# Fitting a nanobody to a clostridial hemerythrin-like protein

The nanobody covered a mostly helical surface of a hemerythrin-like metal-binding protein from Clostridium, where a loop with exposed hydrophobic residues lay beside a helix carrying several acidic side chains.

Target sequence: MNLTWNCSLSIGVDIIDDQHKELINFVNQFFSSIENEKSSADIINALNFLEEYVIKHFTEEEEIQKKTNYPLLDIQQMQHENFKKDLKEFRKIFEAHGVSTVLALNIHQNLVDWIKNHIMNLDKDLGDFLIEIGYNK

Starting nanobody: EVQLVESGGGLVQPGGSLRLSCAASGRLSSRAYMGWFRQAPGQEREFVALISGRRGITDYSDSAKGRFTISRDNAKNTVYLQMNSLKPEDTGVYFCAARELSRPPYTYWGQGTQVTVSS

Folding the sequences together gives this model.
Amino acid sequence: MNLTWNCSLSIGVDIIDDQHKELINFVNQFFSSIENEKSSADIINALNFLEEYVIKHFTEEEEIQKKTNYPLLDIQQMQHENFKKDLKEFRKIFEAHGVSTVLALNIHQNLVDWIKNHIMNLDKDLGDFLIEIGYNK
Amino acid sequence: EVQLVESGGGLVQPGGSLRLSCAASGRLSSRAYMGWFRQAPGQEREFVALISGRRGITDYSDSAKGRFTISRDNAKNTVYLQMNSLKPEDTGVYFCAARELSRPPYTYWGQGTQVTVSS
């Protein structure tokens, strides 16, 4: 399923929503590299840029969660670590076996599904919490 | 003032099931997080399960995953713990907890209900 930013993905906290928009942009750049038949190196580089931003975003989000004593921090961290681990495994597969279009499209679909599910469930709860305690940014 | 009253504990054989209930009296925010903790004799109280108020997001300890299910009736401010495939290591006093969010965080605790799993 195509993932395009829309109001239903908003958690109601501007700094996090802006980061989610940028995350979606990196996922779409990865898909674009596959769709435009870029070299294996370019596809791997797109995945590397995504991973770099994912680490930055998760670190900043978790700092907000720690600062505010968010009750579901542990499950947030678990989901974040699992996603980072998956990205590393995808890159290892590409480096060991090369990039196939079928594999790259499967990886892209997994990324889209993960991000949509994470935002629509756990991050929405985070948004509700932050608004309730008065973290209005 | 919020009071939490647990019920549903008892004696059960290994492999059996119990359903715990925790009713909140008083004014607990529907956005409060509710959960279950347990304590075996001589042990520290340990996390079992947690559920968020509005969206029903759940979290479980490793020992509870796959066997226990937490659920919540927000209209009644009641939380349930369905415990299946019980093991002797699940024996302990099960405490309900509610974490209020509208001020400095405050956690209300119930008095606990005994769960005993033995052959």

All structures and effects described here came from computational assessment of the interface, with nothing measured in the lab. Numbering is sequential along each chain and follows no antibody scheme.

At the start, binder residues Y33 and L50 lay against the target's loop at P71 and L72. Along the helix, binder Y33 and S52 hydrogen-bonded to D125, while R55 and R31 formed salt bridges with target D128 and E132, respectively. Each variant was compared with its parent sequence, the best design up to that point.

## CDR3 and the end of the acidic helix

S102T changed a CDR3 serine that had no stable contact with the target. The variant ranked higher and became the parent sequence. T102 made no lasting contact either, but neighbouring R103 gained hydrogen bonds to the target backbone at I131 and E132. The branched threonine may have steadied the loop in a suitable shape.

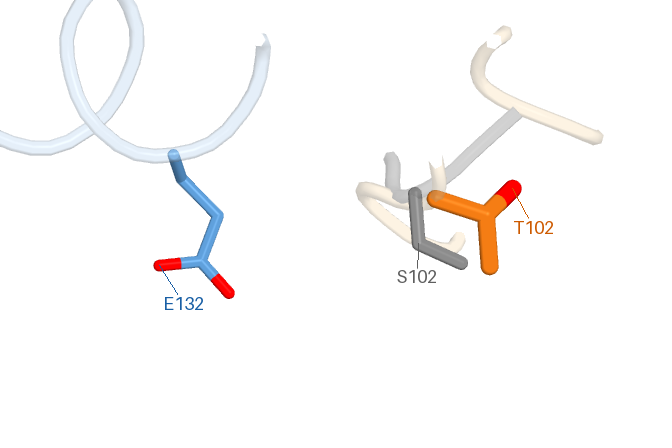
S102T near target E132, with the old side chain in gray, the new one in orange and the target in blue. The close-ups each come from a single predicted structure, whose polar contacts are dashed; the discussion ignores those that don't recur across predictions.

Next came G53L, R103Y and Y106A. Of the three old residues, only R103 engaged the target, through those backbone bonds and contact with I133. The predicted loss was large. No reliable binding arrangement emerged, so the contacts could not reveal which substitution was responsible.

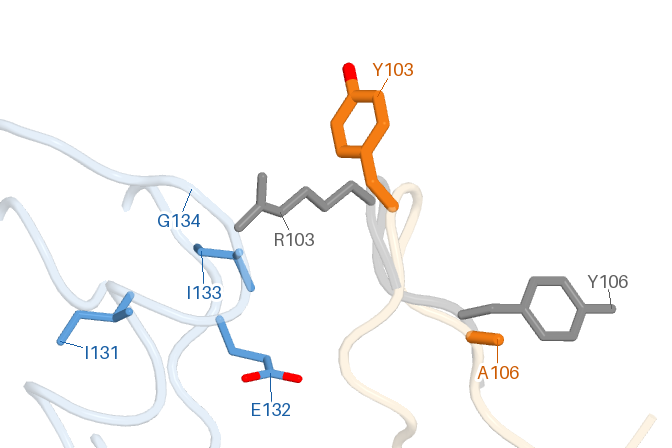
R103Y and Y106A, shown with target I131, E132, I133 and G134.

## CDR1 and CDR2 around target D125

Y33W, R55H and R103V were tried together. Y33 had touched target P71, L72 and F129 and hydrogen-bonded to D125, R55 had paired with D128, and R103 had held the helix end. This variant ranked far lower and could not be placed with confidence. Disturbing the centre while removing two arginines from an acidic surface was plausibly too much.

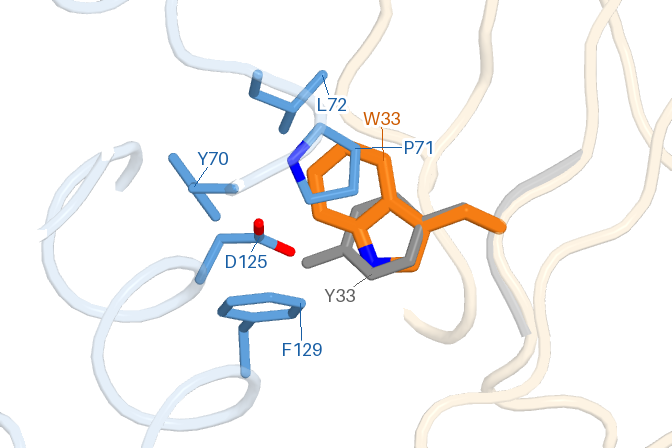
Y33W overlaid on the parent's pose, among target P71, L72, D125 and F129.

The combination of Y33M, S52T and R54Y altered two hydrogen-bond partners of target D125 and an arginine paired with D128. It was expected to reduce affinity sharply. Its binding geometry was uncertain, though methionine could not replace the tyrosine hydroxyl, nor tyrosine the arginine's charge.

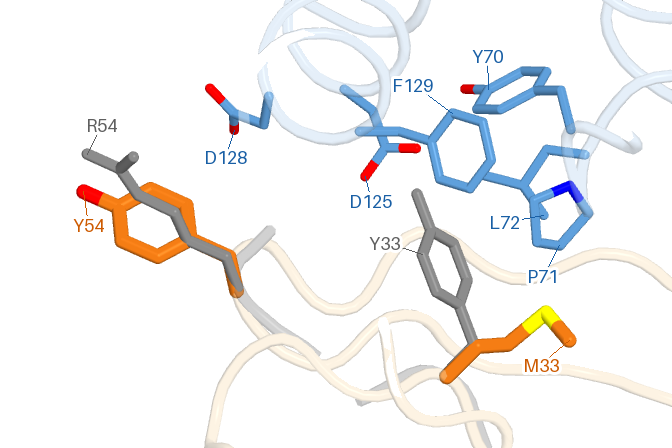
Y33M and R54Y on the parent's pose, with target P71, L72, D125 and D128.

I57L alone changed a CDR2 residue resting on target L72, L122 and D125. It ranked lower, with no dependable placement. Both side chains are hydrophobic and equal in size, so branching probably mattered in this setting.

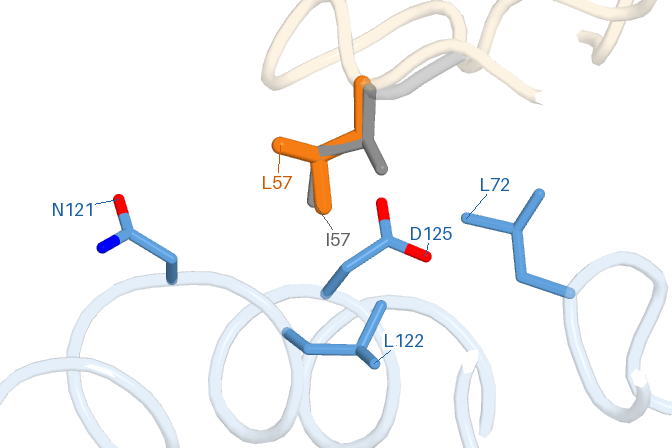
I57L beside target L72, N121, L122 and D125.

## The rim and centre of the interface

R54S, R99F and R103P replaced three arginines: R54 paired with target D128, R99 grazed T68, N69 and P71, and R103 bonded to the helix end. The result was a predicted loss, and the complex was poorly defined. Lost positive charge or a proline constraint on CDR3 could have contributed.

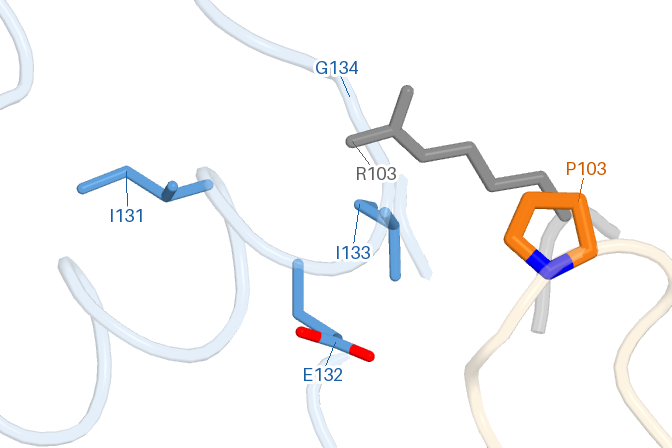
R103P next to target I131, E132, I133 and G134.

R103Y was then made singly, replacing the arginine that bonded to the target's I131 and E132 backbone. The ranking was essentially unchanged, and the parent sequence was kept. Y103 lay against target T68 and I133, while binder R99 and P105 picked up contacts with N69. These apparently offset the lost bonds, suggesting that R103Y alone had not caused the earlier loss alongside G53L and Y106A.

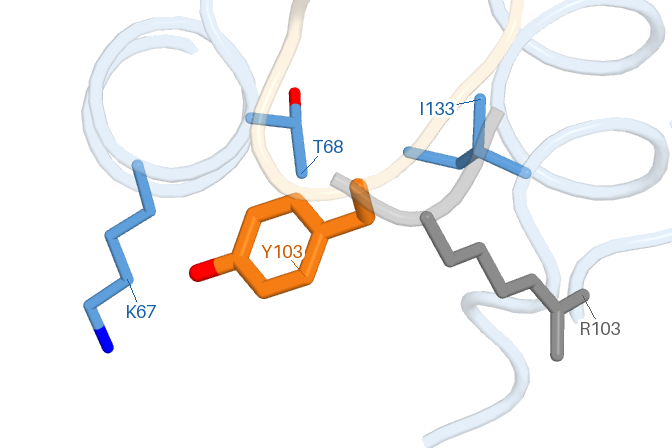
R103Y with target K67, T68 and I133, the parent overlaid on the variant's pose.

Y33W by itself enlarged the ring that sat among target P71, L72 and F129 and bonded to D125. A large predicted loss followed. No convincing binding mode was found, perhaps because the indole could not fit where tyrosine had joined loop and helix.

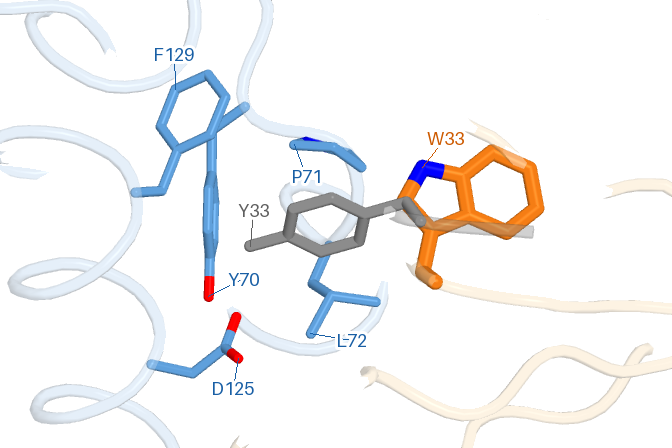
Y33W among target Y70, P71, L72, D125 and F129.

## The hydrophobic patch around target L72, I75 and L122

I57L, T58I and D59L changed three consecutive CDR2 residues. I57 had touched target L72, L122 and D125, T58 had skimmed I75, and D59 had leaned on I75 close to the like-charged D74. The variant ranked far higher, and all three substitutions were carried forward.

The nanobody shifted, with L57 meeting target N121, L122 and D125, L59 reaching L122, and framework F47 settling on I75 and M78. Some contacts disappeared, including the bond from binder S52 to D125. Relief of charge repulsion and added hydrophobic burial were likely reasons, although no substitution could be credited separately. Since I57L alone had ranked lower, its companions either outweighed it or changed its fit.

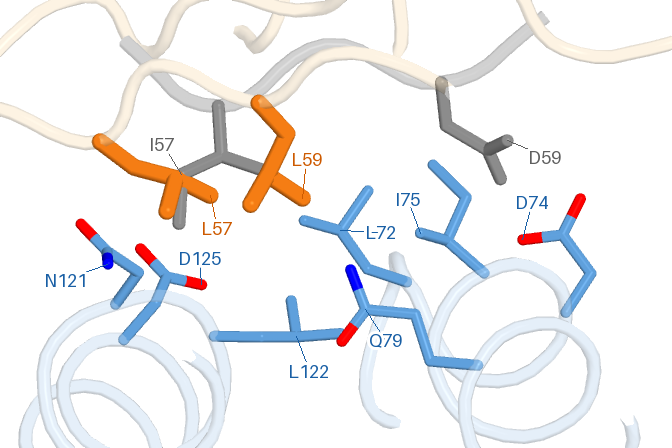
I57L and D59L with target L72, D74, I75, L122 and D125.

On that background came L57Y, R99F and R103Y. L57 had touched target N121, L122 and D125, R99 by now bonded to the P71 backbone and paired with D74, and R103 only brushed I133. This was a predicted gain and gave a new parent sequence.

The binder moved again. Y57 rested on target N121 and L122, F99 covered P71 and L72, and Y103 lay against E132, hydrogen-bonding to it through its own backbone. Aromatic packing may have more than repaid the lost salt bridge, but the contribution of each ring was unresolved.

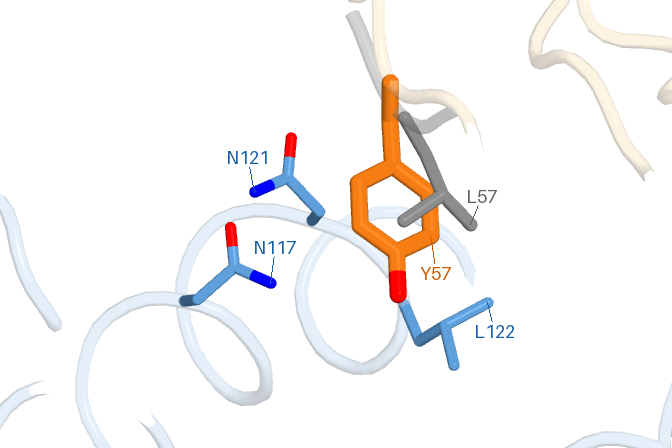
L57Y with target N117, N121 and L122, the parent overlaid on the variant's pose.

Y33W was tested in this arrangement, where Y33 touched target L72 and L122 and bonded to D125. It ranked lower. W33 kept the hydrogen bond and both leucine contacts, but binder R55 lost its packing against N121 and D125, and L59 left Q79. The larger ring seemingly fitted at the expense of CDR2.

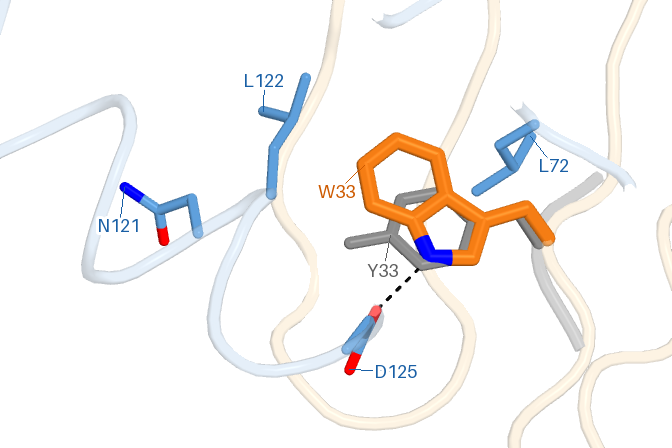
Y33W beside target L72, N121, L122 and D125.

## Along the acidic helix

R54G, Y57I and T102G replaced a salt-bridge partner of target D128, the ring on N121 and L122, and a threonine in slight contact with E132. The variant ranked far lower, and its position on the target was unclear. Two glycines may have loosened the loops just as a charge and a broad contact were removed.

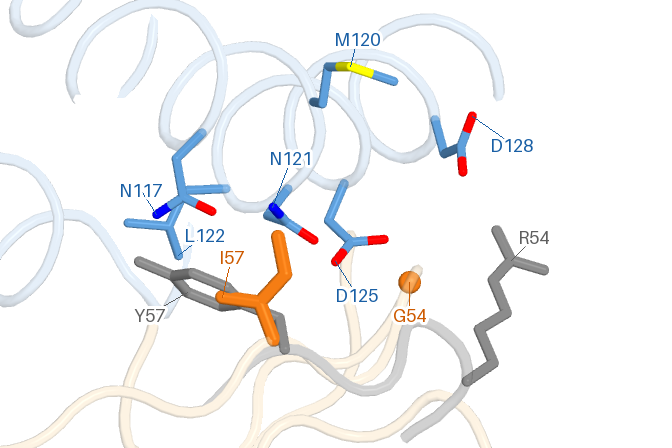
Y57I and R54G on the parent's pose, with target N121, L122, D125 and D128.

E100L, T102R and P105M all fell in CDR3. E100 and T102 had made glancing contact with target P71 and E132, respectively, while P105 sat against P71 and F129. Together they were expected to reduce affinity greatly.

R102 formed a salt bridge with target E132, but binder R31 and Y103 lost their bonds to that same glutamate. M105 retained only F129, and binder L101 parted from D125, although R54 gained a salt bridge there. The new arginine seemed to displace existing partners, so an added charge pair did not amount to a net benefit.

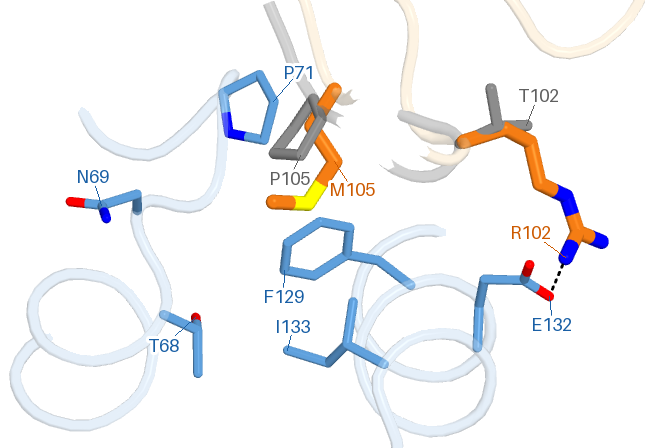
P105M and T102R with target P71, F129, E132 and I133.

Y33W, F99S and L101E changed three residues that all touched target L72, with L101 also contacting Y70, P71 and D125. The predicted loss was large, and no trustworthy complex resulted. Beyond the known cost of Y33W, the variant probably stripped hydrophobic cover from the loop and brought a negative charge near D125.

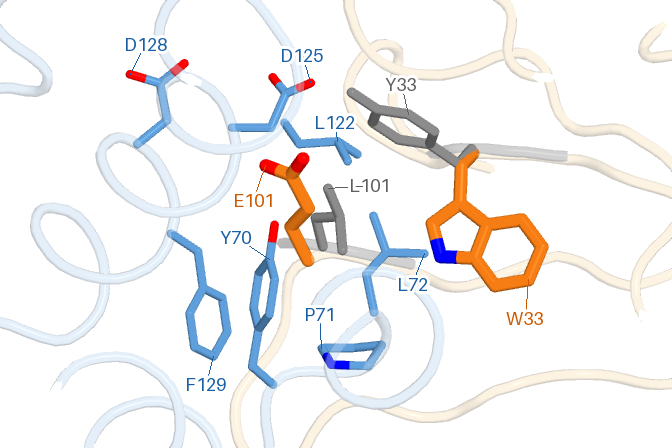
L101E and Y33W on the parent's pose, with target Y70, P71, L72 and D125.

R31P replaced the CDR1 arginine paired with target E132. It ranked lower. P31 made no persistent contact, and a new contact between binder Y103 and target I133 did not compensate. The missing salt bridge was the simplest explanation, though proline might also have altered the loop.

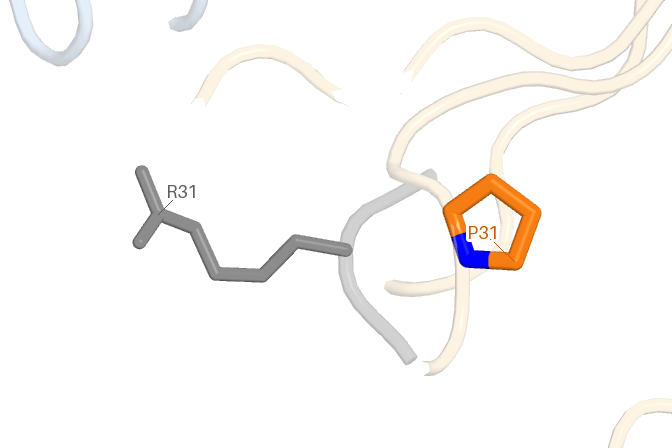
R31P, with the parent overlaid on the variant's pose and no target residue near enough to draw.

## The target loop and its neighbouring helices

Y57D, F99W and P105F altered the residues lying on target N121 and L122, on P71 and L72, and on P71 and F129, respectively. This variant ranked far lower. Without a credible placement the cause remained open, but an aspartate beside L122 and two bulkier rings crowding P71 were both candidates.

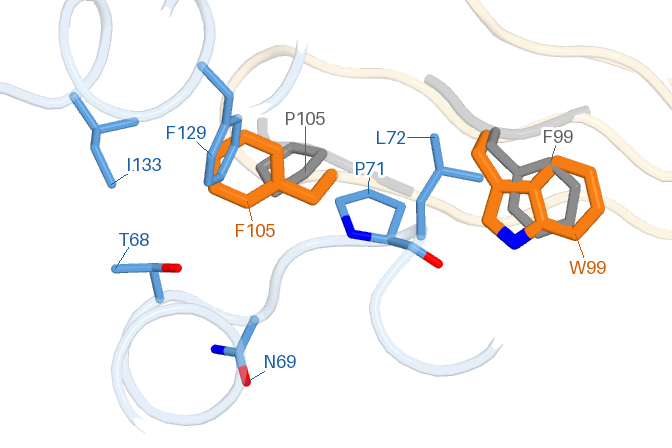
P105F and F99W on the parent's pose, with target N69, P71, L72 and F129.

Y57I, L59D and Y103P affected contacts with target N121 and L122, with Q79, and with E132, respectively. They brought a large predicted loss and left the binding mode unresolved. Proline lacks a backbone NH to donate to E132, and aspartate at binder position 59 may have revived the repulsion with target D74.

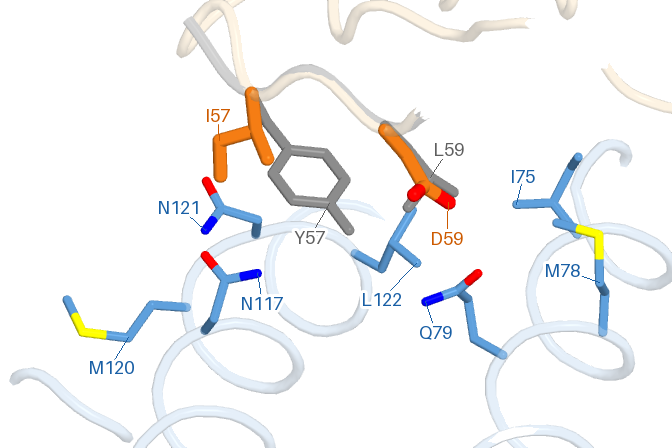
Y57I and L59D on the parent's pose, with target I75, M78, Q79, N121 and L122.

## The whole interface

The best design carried I57Y, T58I, D59L, R99F, S102T and R103Y. It ranked far higher than the starting nanobody, and its interface was predicted with confidence.

Final sequence: EVQLVESGGGLVQPGGSLRLSCAASGRLSSRAYMGWFRQAPGQEREFVALISGRRGYILYSDSAKGRFTISRDNAKNTVYLQMNSLKPEDTGVYFCAAFELTYPPYTYWGQGTQVTVSS

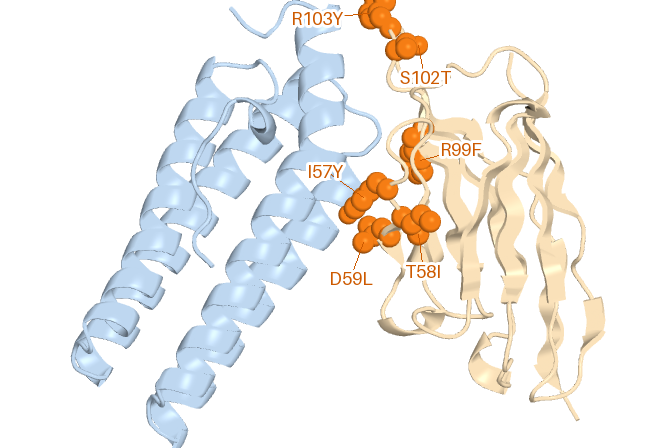
The final complex, with the target in pale blue, the binder in pale orange and side chains that differ from the start as orange spheres.

The predictions favored broad hydrophobic coverage: binder F99, L101 and P105 around target P71, binder F37, F47 and L50 on I75, and Y57 on N121 and L122. At the centre, tyrosine suited binder position 33, combining leucine contacts with a hydrogen bond to target D125. Binder arginines 31, 54 and 55 matched the acidic helix, Y103 added a backbone bond to E132, and the highest-ranked designs had an uncharged leucine at position 59.

The predictions argued against tryptophan at binder position 33 and proline at 31. Less directly, because these came in combinations, they disfavored acidic residues at 57, 59 and 101, loss of R54, extra bulk around target P71, and another arginine competing for E132.